The target is a DUF4367 domain-containing protein from Blautia.

Target sequence: MSFDYQKNGDVVSFEQQKFNSKLIPSGDIIATVNGTNLYYVHYINKVVSDDYELTEQDKKDQASGKLVFSYDDSASQIDVSQVQSVNWNKDDIQYDLLQIDGKLSAGELADMAKEVINNRR

Starting nanobody, numbered sequentially like the target: QVQLVESGGGLVRPGGSLRLSCAASGSIFSKLVFGWYRQAPGKQRELVARISTKGNTYYADSVKGRFTISRDNAKNAVYLQMNSLKPEDTAVYYCNAYLEGSPGWQYWGQGTQVTVSS

Folding the sequences together gives this model.
Amino acid sequence: MSFDYQKNGDVVSFEQQKFNSKLIPSGDIIATVNGTNLYYVHYINKVVSDDYELTEQDKKDQASGKLVFSYDDSASQIDVSQVQSVNWNKDDIQYDLLQIDGKLSAGELADMAKEVINNRR
Amino acid sequence: QVQLVESGGGLVRPGGSLRLSCAASGSIFSKLVFGWYRQAPGKQRELVARISTKGNTYYADSVKGRFTISRDNAKNAVYLQMNSLKPEDTAVYYCNAYLEGSPGWQYWGQGTQVTVSS
């Protein structure tokens, strides 16, 4: 299930899905709300065709977590976007607040996550 | 649902070899990016090797030329061949995976101990 929020002219996507206990949020813990840790990730996503060959820099950036690839065999050119998200799990549900090519800070996304956690009771 | 189970760790003398295996359950194996991480006591977990959904590989400088990551989509398995082992390779080795394009949530195995000692 997903919803979009507006904040200062930016769109922030909220997503939730059933938690898999083997699936762990990645990234840095940037806050804790009522015992729930908020995890922050920031990376570049490249959408590429199936025959795209990673450069040596691509391999390093993927290894460091700066870069991920998505494969779309209909892609005729590389689409690049910046992704930020704040992620958490609670009561067997995975939550994501993510922004694509947006201007909100990690702290601003965390504040939105705190509002979501406090208002869903 | 994906579960990762490592095997193949053990005690080996310097200069020896080990092959680690990571068995992955689930129908999305071919869509996962896999990595091997290691963590020695008192140290941070570090990436050792990664293999993309298309088979592109990356190696940390400390293992380059000695370790080889590979994947077998027919067997739902990922391997780490470790040659010319050194005492500094002693660590718990973890298999790791994430769905391509979605690194914010990752799967981890329980780990397998590798000890390189005379």

All structures were computed, and every effect reflects a prediction model's interface score rather than a measurement.

## Design 1: position 104

Gly104→Arg, in the binder's CDR3, was expected to help. Glycine had offered only backbone hydrogen bonds to target Ser26. Arginine kept these, formed salt bridges with target Glu15 and Asp96, hydrogen-bonded to Tyr43 and packed against Val41, Asn87 and Leu98. Its long, positively charged side chain apparently suited this partly acidic sheet surface. This became the working design.

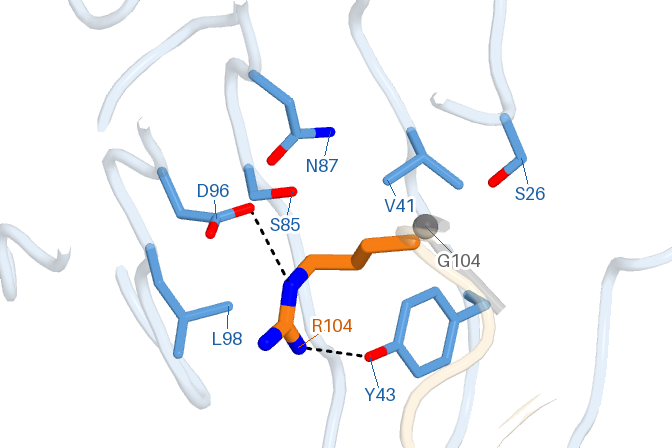
Gly104→Arg near target Tyr43 and Asp96, with the old side chain gray, the new one orange and target residues blue. Dashes in these pictures mark polar contacts in a single prediction; the text follows the consensus of the predictions, so the two can differ.

## Design 2: positions 98 and 107

Tyr98→Phe with Tyr107→Lys, both in CDR3, was far inferior by the score. The tyrosines had rested against target Val68 and against Lys22 and Leu23, respectively. The model could not place this binder reliably, so neither mutation could be singled out.

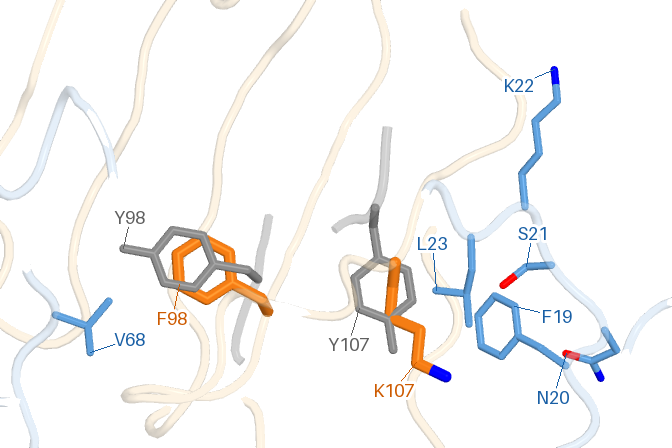
Tyr98→Phe and Tyr107→Lys with target Lys22, Leu23 and Val68.

## Design 3: positions 52 and 104

Ser52→Thr in CDR2, together with Arg104→Gly, was expected to hurt greatly. Serine had only grazed target Tyr71, whereas arginine had supplied two salt bridges. No dependable complex emerged. Since the starting binder had docked with Gly104, threonine may have added to the damage.

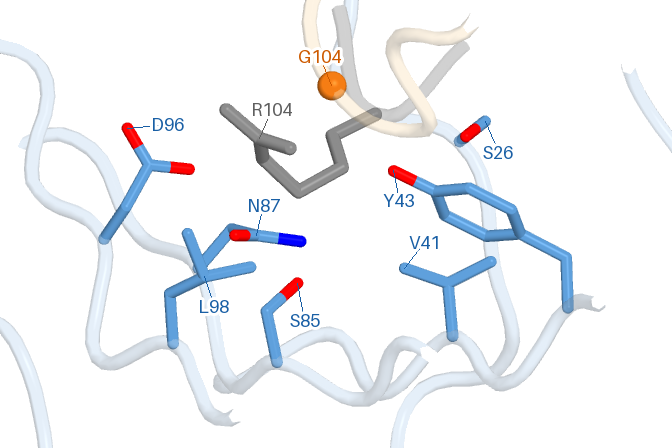
Arg104→Gly, overlaid on the earlier pose, near target Tyr43 and Asp96.

## Design 4: positions 100 and 104

Glu100→Leu and Arg104→His made the binder much less likely to bind, by the model. Glu100, in CDR3, had touched target Ser70 and hydrogen-bonded to the Tyr71 backbone. Leucine's side chain cannot hydrogen-bond, and histidine is shorter than arginine and mostly uncharged. Either could have mattered, but the pose was too uncertain to tell.

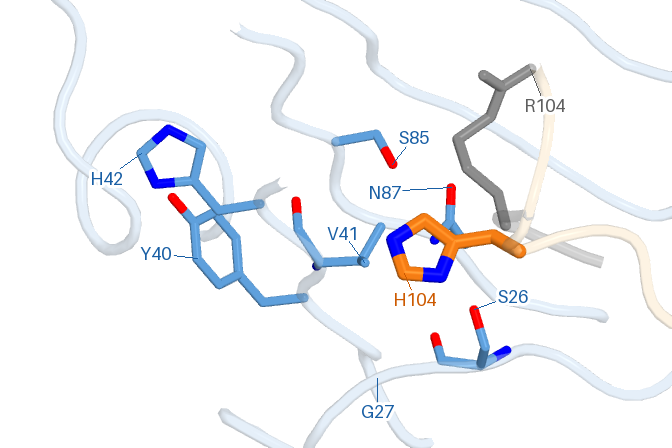
Arg104→His, overlaid on the earlier pose, near target Ser26, Val41 and Asn87.

## Design 5: positions 50 and 101

Arg50→Phe in CDR2 and Gly101→Asn in CDR3 were far superior by the score. Phenylalanine gave up arginine's hydrogen bond to the target Gln62 backbone and packed against both Gln62 and Ala63. A flat, uncharged ring plausibly suited this helix surface. Asn101 only brushed the target, losing glycine's backbone bond to Phe69. Both mutations entered the working design, with their separate contributions unresolved.

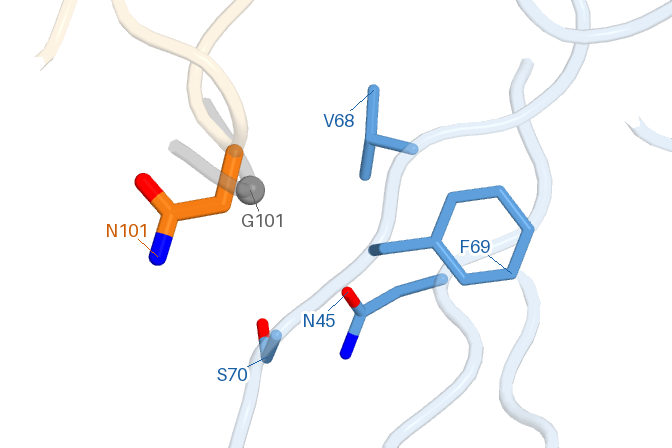
Gly101→Asn beside target Val68, Phe69 and Ser70.

## Design 6: positions 101 and 104

The paired reversions Asn101→Gly and Arg104→Gly were expected to hurt. Gly101 made a backbone hydrogen bond to target Tyr43, but Gly104 retained only the bonds to Ser26. Losing arginine's packing and its salt bridge to target Asp96 was the likelier cause, given design 1.

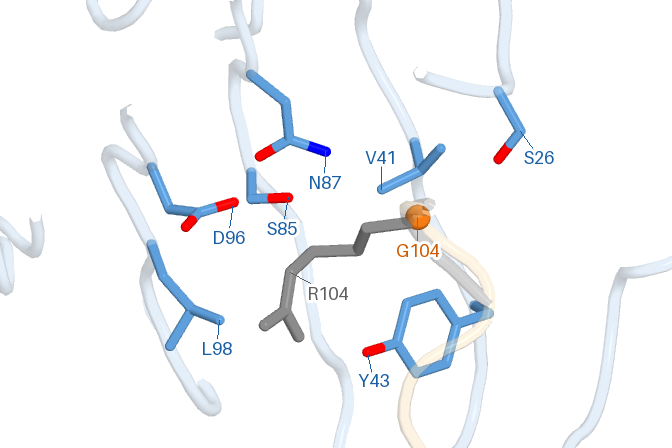
Arg104→Gly near target Ser26, Tyr43 and Asp96.

## Design 7: positions 52 and 103

With Ser52→Asn and Pro103→His, the binder was more likely to bind, by the model. Asparagine packed against and hydrogen-bonded to target Gln62, which serine had scarcely reached. Binder Tyr98 and Glu100 also gained bonds to that residue. In CDR3, histidine kept proline's contacts with target Ser26 and Tyr43 and exchanged Val68 packing for a hydrogen bond to the Gly65 backbone. Both mutations joined the working design.

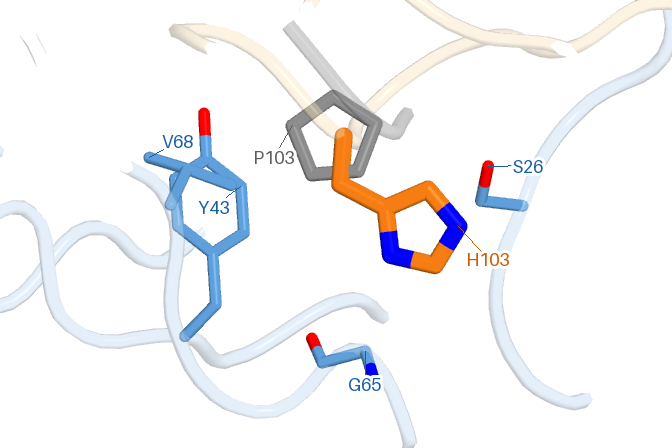
Pro103→His among target Ser26, Tyr43, Gly65 and Val68.

## Design 8: position 103

His103→Val left the score essentially unchanged. Valine lost the bond to target Gly65 but packed against Tyr43 and Val68, while binder Arg104 regained hydrogen bonds to Ser26 and Tyr43. Histidine's extra bond therefore seemed dispensable, although the working design kept His103.

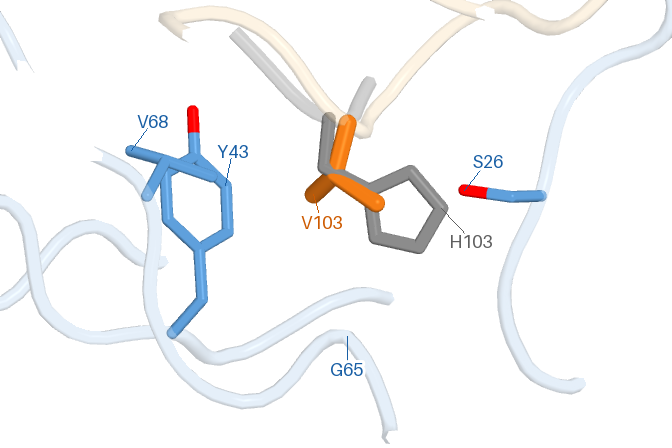
His103→Val among target Tyr43, Gly65 and Val68.

## Design 9: positions 28 and 102

Ile28→Thr in CDR1 plus Ser102→Arg in CDR3 was inferior by the score. Neither residue at position 28 touched the target consistently. Arg102 hydrogen-bonded to target Gln17, where serine had only skimmed Tyr43 and Val68. However, binder Asn52, Tyr98 and Glu100 each lost a contact with target Gln62 or Phe69, perhaps outweighing that gain.

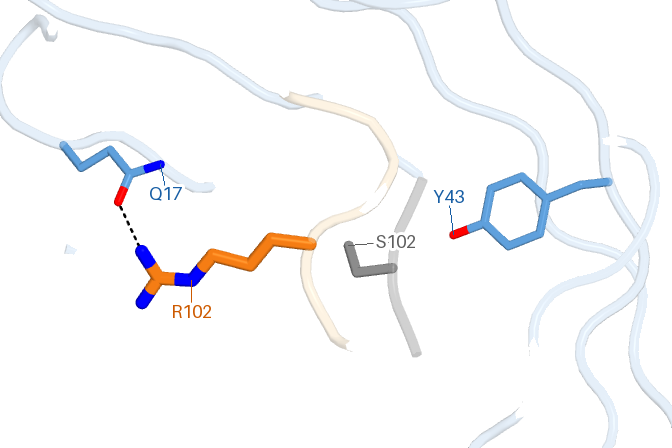
Ser102→Arg with target Gln17 and Tyr43.

## Design 10: positions 52 and 106

Asn52→Leu with Gln106→His was expected to hurt badly. Leucine lay against target Tyr71 instead of hydrogen-bonding to Gln62. Histidine, in CDR3, preserved the backbone bond to target Ile24 but lost glutamine's packing against Ile24 and Ser26. Either loss might have been responsible.

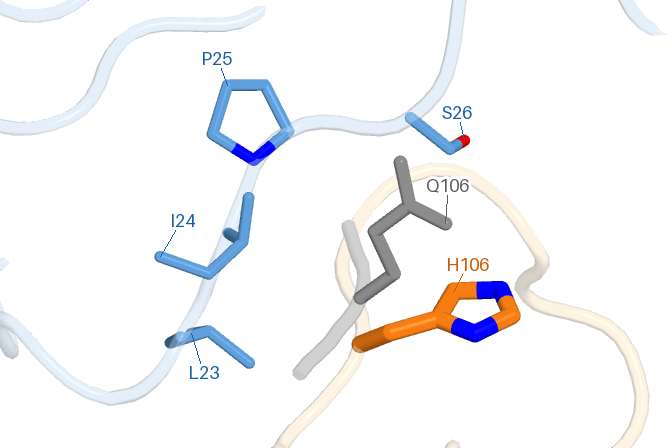
Gln106→His beside target Ile24, Pro25 and Ser26.

## Design 11: positions 52 and 103

By the model, Asn52→Lys and His103→Trp left the binder far less likely to bind. The original residues had hydrogen-bonded to target Gln62 and Gly65, respectively. Both replacements were larger, so crowding was possible, but there was no trustworthy pose to confirm it.

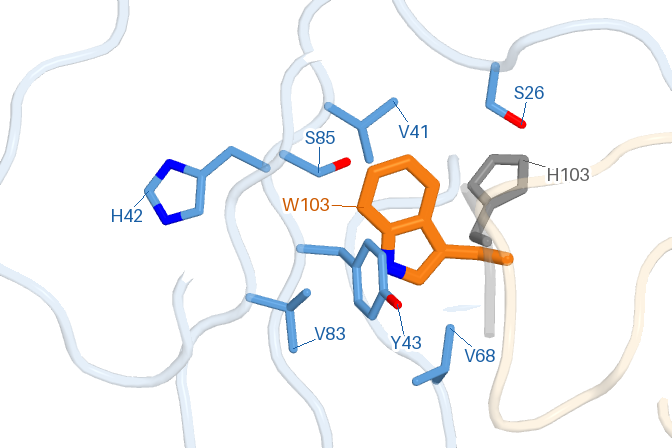
His103→Trp, overlaid on the earlier pose, near target Ser26, Tyr43 and Val68.

## Design 12: positions 99 and 102

Leu99→Pro and Ser102→Arg, both in CDR3, were expected to make little difference. Position 99 made no lasting contact before or after, and arginine, like serine, only grazed target Tyr43 and Val68. Arg102 was thus tolerated here, suggesting that the decline in design 9 depended on the accompanying mutation. Neither change was kept.

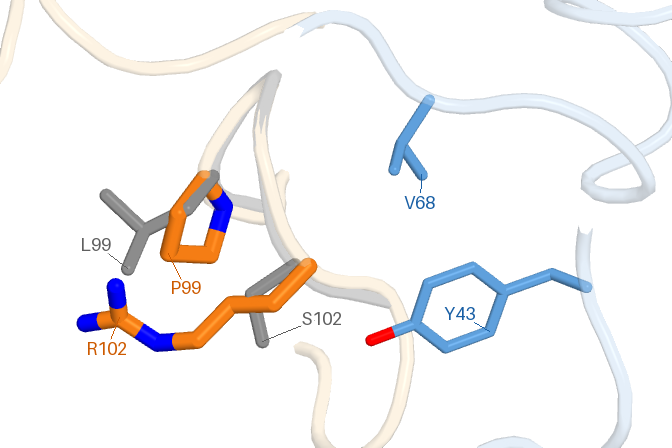
Leu99→Pro and Ser102→Arg near target Tyr43 and Val68.

## Design 13: positions 50 and 107

Phe50→His with Tyr107→Gln scored about level with the working design. Histidine covered target Gln62 and Ala63 as phenylalanine had, suggesting that another flat ring could serve. Gln107 retained target Leu23 but released Lys22, with no evident net cost. The working design stayed unchanged.

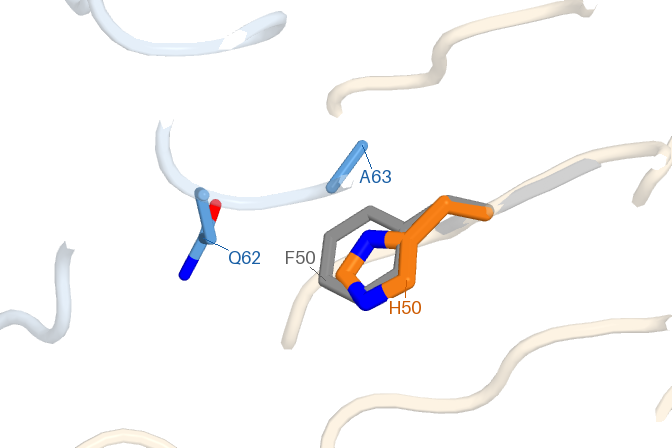
Phe50→His against target Gln62 and Ala63.

## Design 14: positions 54 and 103

Lys54→Met in CDR2, combined with His103→Trp, was greatly inferior by the score. Methionine touched target Asp50 and Tyr71 but lost lysine's salt bridge and hydrogen bond to Asp50. Tryptophan added packing against target Val41 and Val68 while losing the Gly65 hydrogen bond. The missing charge or the extra bulk could have been costly, and the broader packing did not compensate.

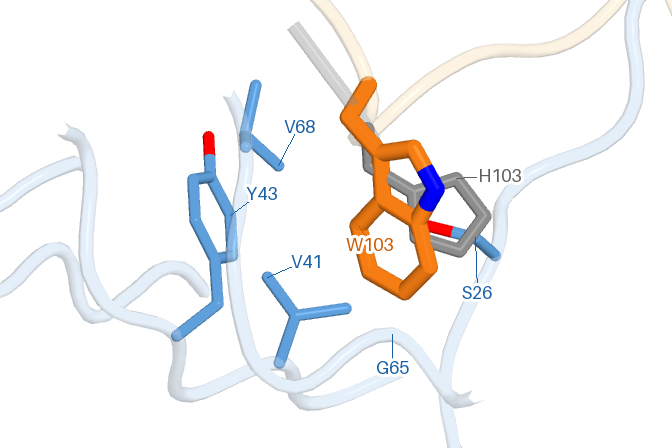
His103→Trp among target Val41, Tyr43, Gly65 and Val68.

## Design 15: positions 33 and 102

Val33→Pro in CDR1 and Ser102→Thr were expected to hurt. Proline, like valine, hardly reached target Gln62, while threonine gained a hydrogen bond to Tyr43. Elsewhere, binder Lys54 and Glu100 lost hydrogen bonds to target Asp50 and Gln62. Proline's backbone constraints might have disturbed the loops, though neither mutation was tested alone.

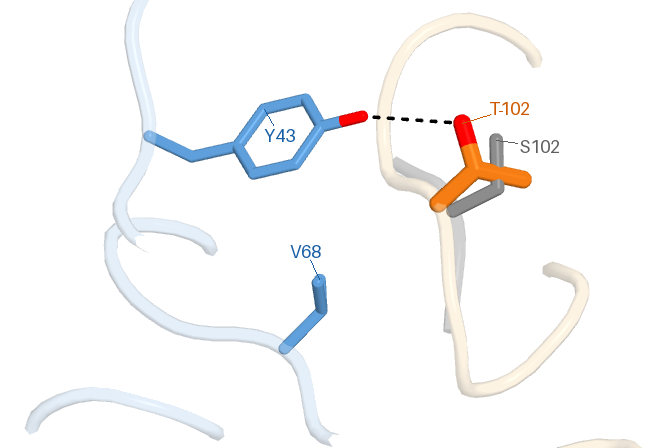
Ser102→Thr beside target Tyr43 and Val68.

## Design 16: position 50

Phe50→Arg alone made binding much less likely, by the model. The pose shifted, with arginine packing against and hydrogen-bonding to target Tyr71 instead of covering Gln62 and Ala63. Binder Glu100, Asn101 and His103 also lost contacts. This isolated the value of Phe50, whose ring apparently helped seat the binder against the helix.

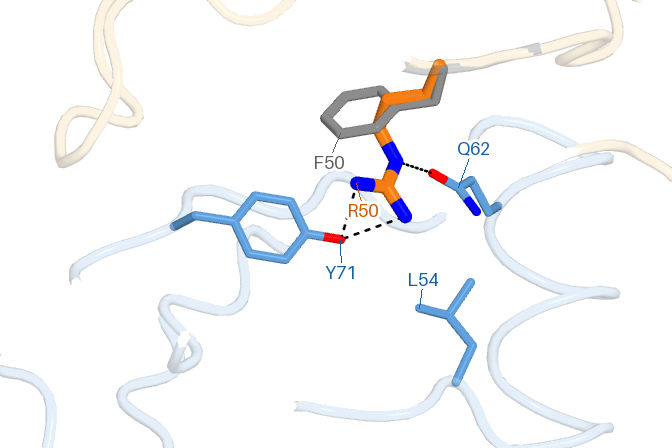
Phe50→Arg near target Leu54, Gln62 and Tyr71, with the old binder overlaid on the new pose.

## What the predictions favor

Design 7 was the best overall, far superior to the start by the score and with a confidently predicted interface. It carried Arg50→Phe, Ser52→Asn, Gly101→Asn, Pro103→His and Gly104→Arg.

Final sequence: QVQLVESGGGLVRPGGSLRLSCAASGSIFSKLVFGWYRQAPGKQRELVAFINTKGNTYYADSVKGRFTISRDNAKNAVYLQMNSLKPEDTAVYYCNAYLENSHRWQYWGQGTQVTVSS

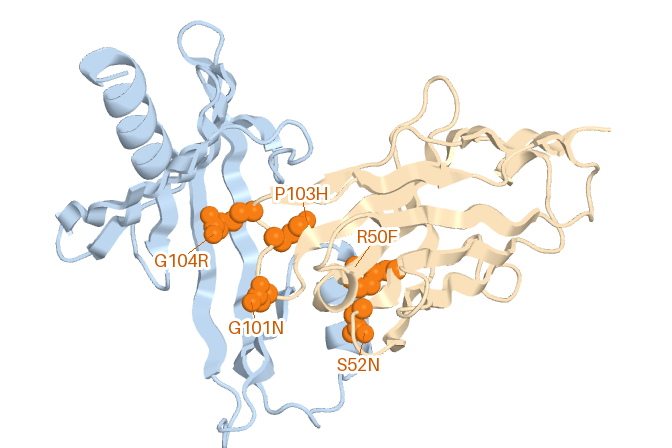
The whole final complex, with the target pale blue, the binder pale orange and side chains differing from the start as orange spheres.

The predictions most clearly favored two binder features, each tested by a single mutation: arginine at 104, reaching target Glu15 and Asp96, and a flat ring at 50, covering target Gln62 and Ala63. Phenylalanine filled the latter role, and histidine appeared acceptable.

Support was less direct for a small polar asparagine at 52, bonding to target Gln62, and a positive lysine at 54, paired with target Asp50. Binder Glu100 bonded to target Gln62 and Phe69, and Gln106 to the Ile24 backbone. Trp105, never mutated, packed broadly against target Leu23 to Pro25 and the neighboring sheet, and hydrogen-bonded to Asp96. Position 103 accepted the moderately sized histidine or valine.

The predictions argued against arginine at 50 and glycine at 104. Histidine at 104, tryptophan at 103, methionine at 54, and threonine, leucine or lysine at 52 also warranted caution, although each appeared only in paired mutations.